How does a binder hold a surface where charged and aromatic side chains sit side by side? Covering a charge costs it its water, so polar groups need partners, while rings need something to rest against. The target here is the molybdenum cofactor biosynthesis protein MoaE from the SAR202 cluster, and the binder is a nanobody. Every structure and binding outcome below is computed, not measured.

Target sequence: MGNPRIIITTEPLDTDSVTKLVKSTGNGSVVTFEGTTRDETNGRKVLRLEYEAYPEMAEKTFQQIFDEVWGRWELDNVAVAHRIGRLELGETSLLVAVAAPHRAEAFSITMYVVERIKEIVPIWKKEFFEDGSVWVGNAGSTPQNQTT

Starting nanobody, the first lead: DVQLVESGGGLVNPGGSLRLSCAASGRSLSDLSTGWFRQAPGKEREFVVAIGYNDSTVDAVSLEGRFTISRDNAKNTVYLQINSLRPEDTAVYYCASRPFRRGLSLEDESYYDYWGQGTLVTVSS

Numbering runs sequentially along each chain, without an antibody scheme. Mutations are always in the binder, whose recognition loops are CDR1, CDR2 and CDR3.

Q: Ser33 (CDR1), Val58 (CDR2) and Leu104 (CDR3) have no assignable contacts, since the starting design has no reliable placement. Could S33T+V58T+L104G cost the binder some grip?

A: Yes, the predicted grip loosens. The variant is equally hard to place, so contacts offer no explanation.

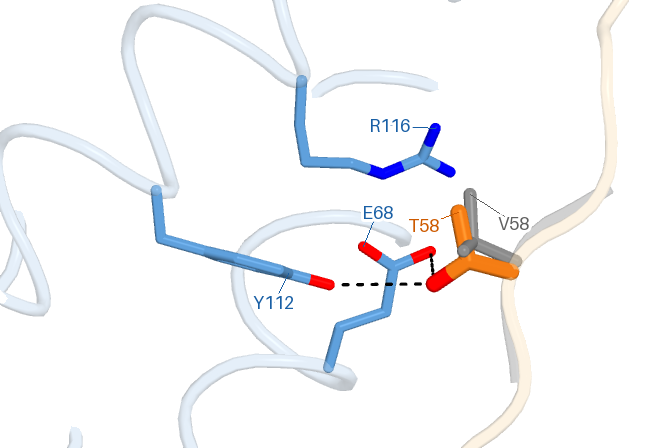
V58T near target Glu68, Tyr112 and Arg116, with the old binder overlaid on the new pose (old side chain gray, new orange, target residues blue). Each close-up shows one of several predicted models, with close polar atoms joined by dashes; the text follows the consensus of the predictions, so the two can differ.

Q: CDR3's Gly103, Leu106 and Glu107 also lack known partners. Would G103A+L106I+E107R bind any differently from the current lead?

A: Yes, more weakly in the prediction. Again no dependable pose emerges to show why.

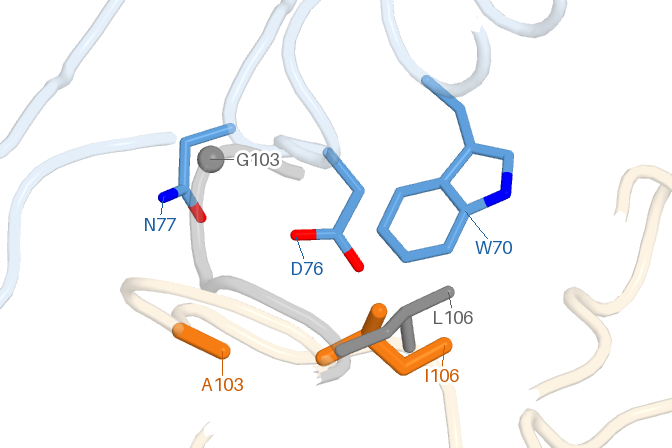
L106I and G103A near target Trp70, Asp76 and Asn77, with the old binder overlaid on the new pose.

Q: Val58 still has no defined contact. Would V58W outcompete the current lead?

A: Yes, by a wide predicted margin, and it becomes the lead. The complex now takes a definite shape, with Trp58 lying against the target's helical Glu68, Gly71 and Arg72. Glycine probably leaves room for the broad ring, while its long neighbours offer their carbon stems.

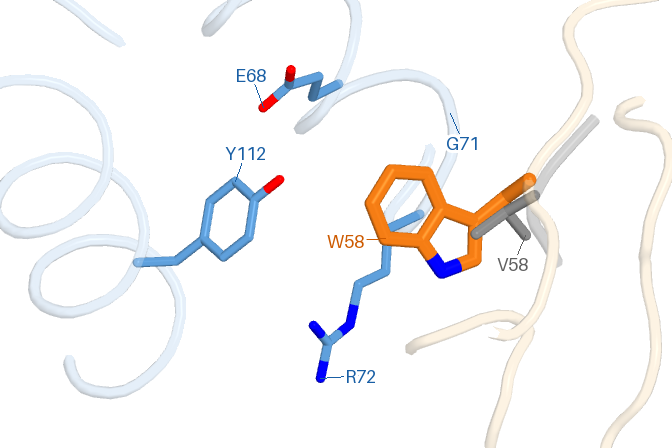
V58W with target Glu68, Gly71, Arg72 and Tyr112.

Q: In this pose, Ser33 hydrogen-bonds to Glu74 in a target loop. What is the expected outcome of S33V?

A: Binding is likely much impaired, and the pose becomes uncertain. Valine has no hydroxyl to give the carboxylate and adds branched bulk; either could matter.

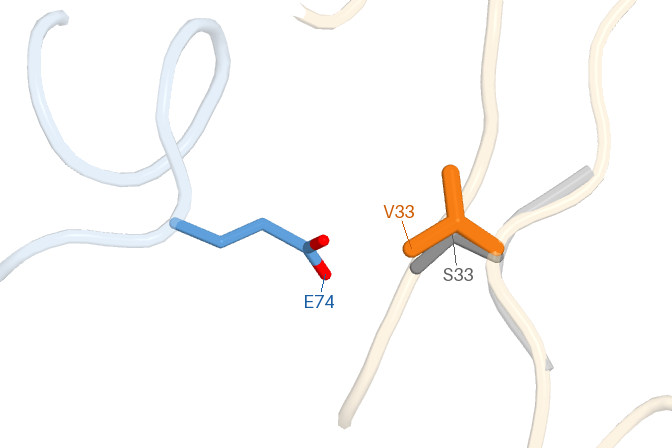
S33V near target Glu74, overlaid on the lead's pose.

Q: CDR2's Asn54 hydrogen-bonds to and rests on target Trp70. In CDR3, Phe100 touches target Trp70 and Glu74, while Leu106 meets target Glu74 and forms a backbone hydrogen bond with target Arg72. Does N54G+F100L+L106R favour complex formation?

A: No, it is predicted to be strongly disfavoured, with no trustworthy pose. Deleting the amide or bringing a positive charge near target Arg72 could be responsible, but the mutations cannot be separated.

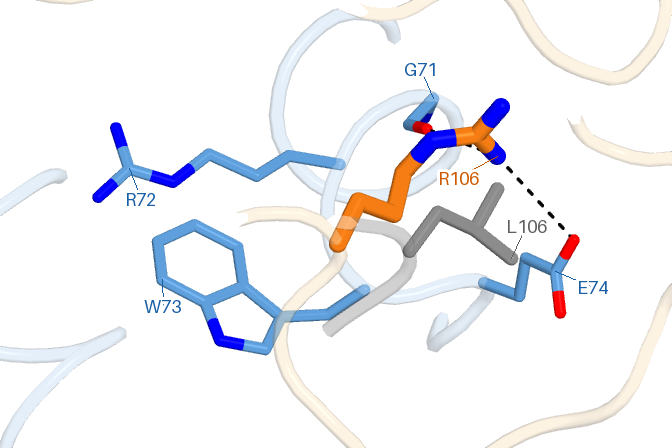
L106R with target Gly71, Arg72, Trp73 and Glu74.

Q: Glu107 lies along target Arg72 and forms a salt bridge with it. In short, what should E107V do?

A: It is expected to diminish binding greatly. The placement becomes unreliable, plausibly because valine has neither the charge nor the reach to hold that arginine.

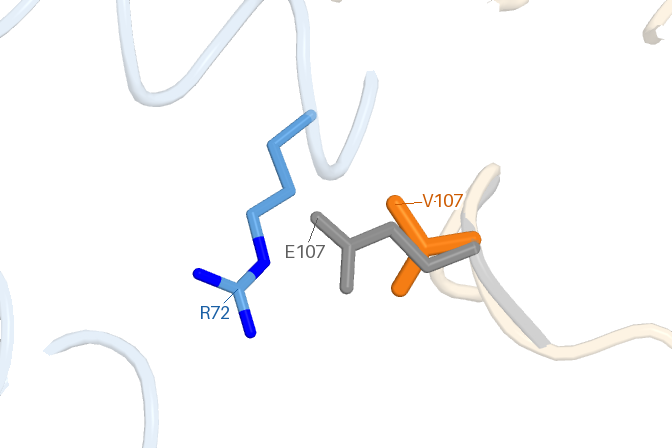
E107V near target Arg72, overlaid on the lead's pose.

Q: CDR3's Arg102 rests on target Leu75, Leu104 grazes target Arg72, Trp73 and Glu105, and Glu107 holds its salt bridge. Could R102T+L104W+E107W loosen the grip?

A: Yes, the modelled grip loosens sharply and the pose is in doubt. Losing the salt bridge again may be enough, which leaves the other two mutations unjudged.

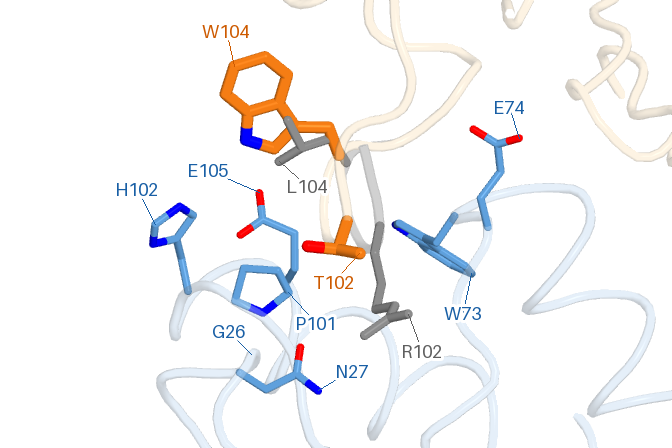
R102T and L104W near target Trp73, Glu74, Pro101, His102 and Glu105, overlaid on the lead's pose.

Q: Within CDR3, Phe100 touches target Trp70 and Glu74, Arg101 brushes target Trp73, and Tyr111 hydrogen-bonds to target Glu105. Would F100L+R101K+Y111N bind any differently?

A: Yes, it is predicted to bind more strongly, and all three mutations join the lead. Leu100 keeps only the contact with target Glu74, Lys101 skims target Trp73 and Glu74, and Asn111 has no consistent partner. Binder Arg102 moves from target Leu75 onto Trp70. Perhaps the smaller leucine makes room for it, though no mutation is tested alone.

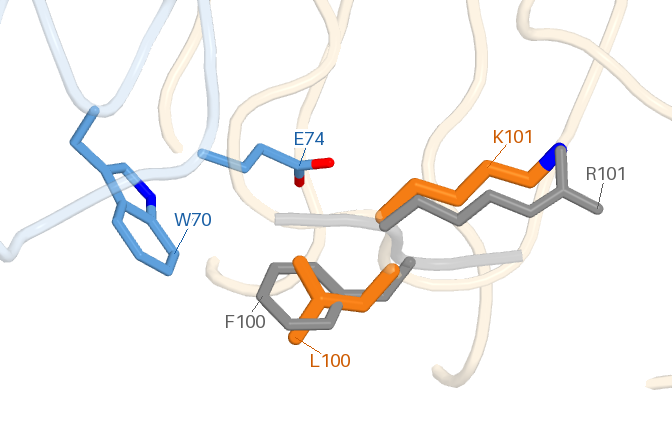
F100L and R101K with target Trp70 and Glu74.

Q: Ser33 and CDR2's Ser56 hydrogen-bond to target Glu74 and Trp70 respectively, and Leu100 leans on target Glu74. Would S33H+S56R+L100T outcompete the current lead?

A: No, it is expected to lose heavily, and it cannot be placed with confidence. Both serines give way to larger groups that may not fit their short-range bonds.

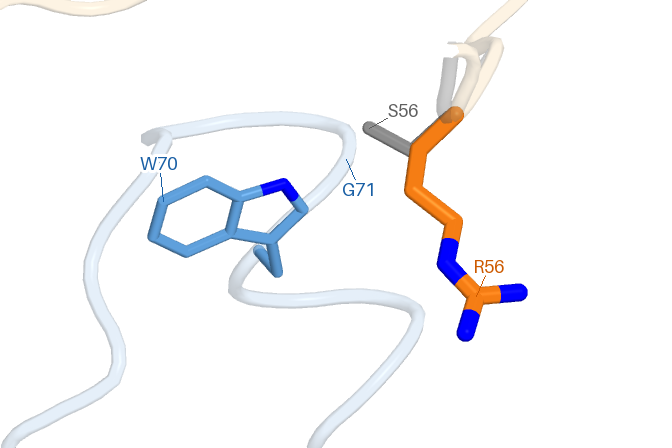
S56R near target Trp70 and Gly71, overlaid on the lead's pose.

Q: CDR2's Gly52 only grazes target Glu74, Lys101 skims target Trp73 and Glu74, and Leu106 engages target Arg72 and Glu74. What outcome is expected of G52N+K101R+L106V?

A: Binding is likely impaired, although a clear pose survives. Asn52 presses on target Glu74 and Arg101 makes a backbone hydrogen bond to it. Val106 keeps the old contacts and also rests on target Arg72. However, binder Tyr53 loses its backbone hydrogen bond to target Glu74, so the added contacts may come at the price of a disturbed CDR2.

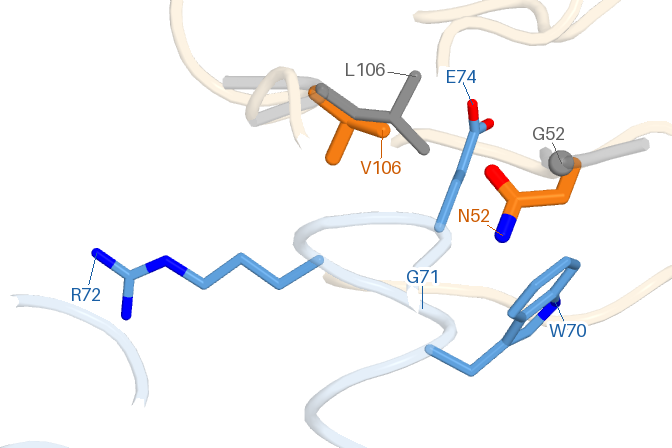
L106V and G52N with target Trp70, Gly71, Arg72 and Glu74.

Q: Ser33 bonds to target Glu74, Gly103 pairs backbone to backbone with target Trp73, and Leu104 now rests on target Glu105. Is complex formation favoured by S33Y+G103Y+L104A?

A: No, the prediction strongly disfavours it and gives no firm pose. Tyrosines probably crowd two close approaches, while alanine offers less surface than leucine.

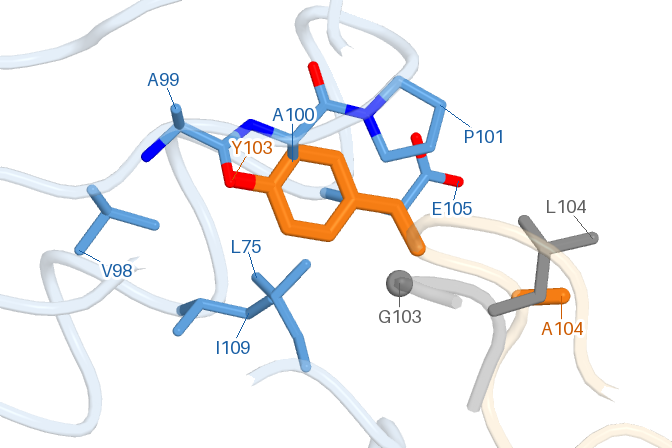
G103Y and L104A near target Leu75, Pro101, Glu105 and Ile109, overlaid on the lead's pose.

Q: Ser33 and Ser56 hold target Glu74 and Trp70, while CDR3's Ser105 lightly touches target Arg72 and Trp73. Briefly, what should S33R+S56R+S105K do?

A: It is expected to diminish binding severely, leaving the pose unresolved. Positive charge might seem to suit the nearby acids, but these long side chains may not fit where serines sit.

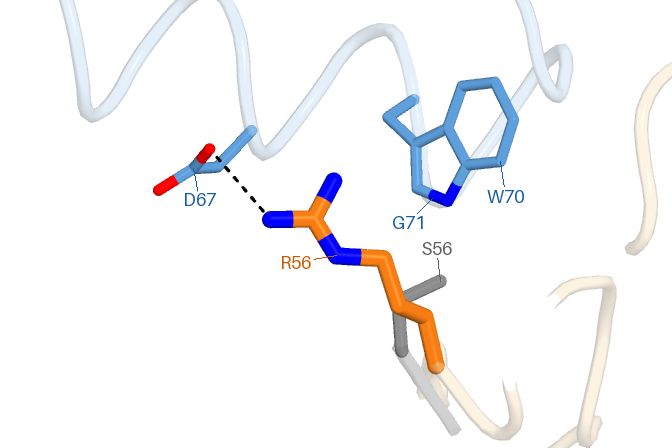
S56R with target Asp67, Trp70 and Gly71.

Q: Asn54 both hydrogen-bonds to and lies against target Trp70. Could N54E cost some grip?

A: Yes, a great deal of predicted grip, along with a dependable pose. Glutamate is longer, charged and unable to donate a side-chain hydrogen bond, so the compact neutral amide seems to matter.

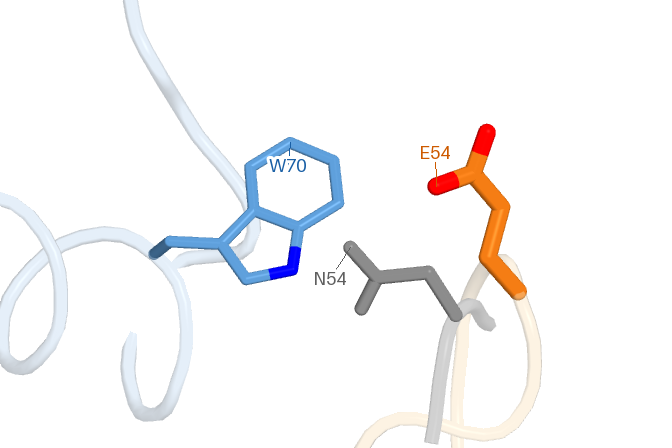
N54E with target Trp70.

Q: Gly52 and Leu100 adjoin target Glu74, and Ser105 brushes target Arg72 and Trp73. Would G52R+L100R+S105Y bind any differently?

A: Yes, far more weakly in the model, with no settled placement. Target Glu74 already has several partners, and crowding may outweigh any attraction to the new arginines.

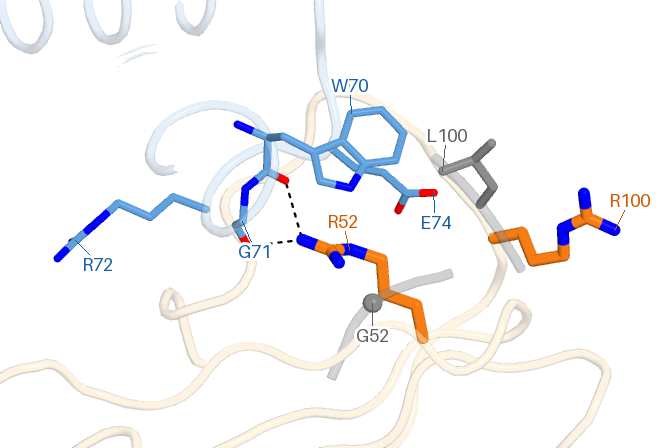
G52R and L100R with target Trp70, Gly71, Arg72 and Glu74.

Q: Asn54 holds target Trp70, while Gly103 and Leu106 pair with the backbone of target Trp73 and Arg72. Would N54R+G103L+L106K outcompete the current lead?

A: No, it is predicted to fall far behind, and its pose is doubtful. Replacing Asn54 could suffice, though a side chain at 103 might also obstruct the backbone pairing.

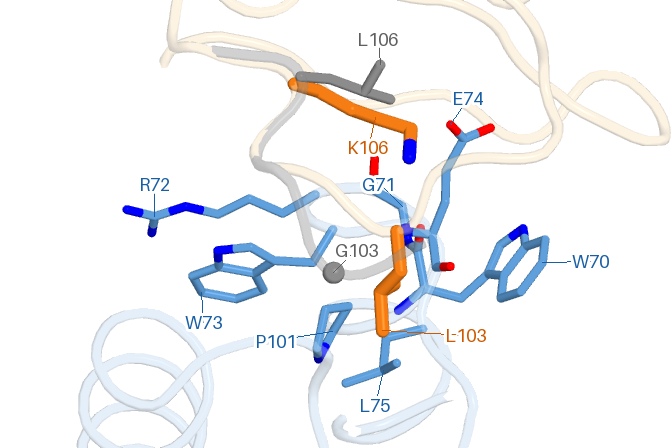
G103L and L106K near target Gly71, Arg72, Trp73 and Glu74, overlaid on the lead's pose.

Q: In CDR2, Tyr53 makes a backbone hydrogen bond to target Glu74 and Asp55 has no lasting contact; Leu104 rests on target Glu105. What outcome is expected of Y53W+D55G+L104F?

A: Binding is likely improved, and the variant becomes the lead. Trp53 keeps the backbone bond and Gly55 remains without a partner. Phe104 spreads across target Pro101, His102 and Glu105. That wider contact is a plausible reason, although the three mutations share the credit.

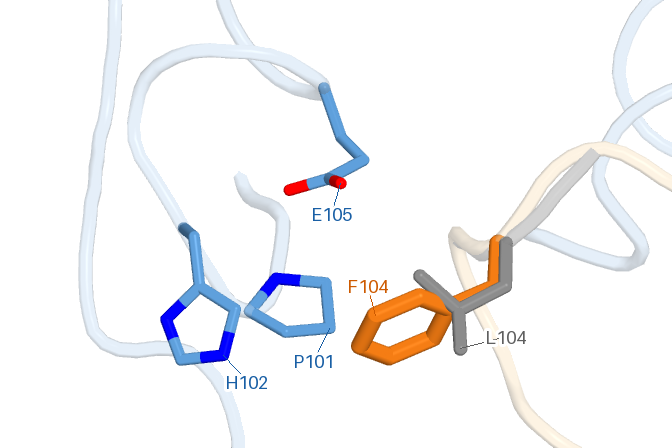
L104F with target Pro101, His102 and Glu105.

The best design overall carries Y53W+D55G+V58W+F100L+R101K+L104F+Y111N. It has a confidently modelled interface and is predicted to bind far better than the start.

Final sequence: DVQLVESGGGLVNPGGSLRLSCAASGRSLSDLSTGWFRQAPGKEREFVVAIGWNGSTWDAVSLEGRFTISRDNAKNTVYLQINSLRPEDTAVYYCASRPLKRGFSLEDESNYDYWGQGTLVTVSS

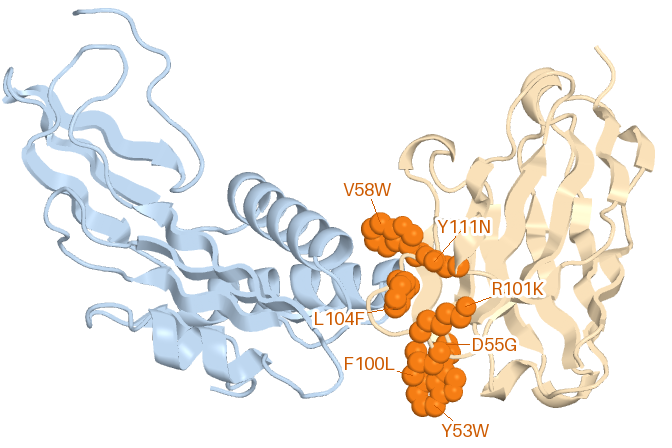
The final complex, with the target pale blue, the binder pale orange and side chains that differ from the start as orange spheres.

So what does this target want? The predictions favour a binder built around the target's stretch from Glu68 to Asp76. Tryptophan at binder position 58 covers target Gly71 and its neighbours, the only mutation that helps when tested alone. Target Glu74 takes a hydrogen bond from Ser33, a backbone bond from Trp53, a salt bridge from Arg98 and contact from Leu100 and Leu106. Target Trp70 suits the small polar Asn54 and Ser56, along with Arg102, which also bridges to target Asp76. Target Arg72 calls for an acid at binder position 107. Binder Gly103 and Leu106 pair with the target's backbone, and Phe104 extends the interface to target Pro101 and His102.

The predictions most clearly discourage giving up binder Ser33, Asn54 or Glu107. With less certainty, since those mutations come in groups, they also discourage bulk at binder positions 52, 56, 103 and 105, and positive charge at 100 or 106.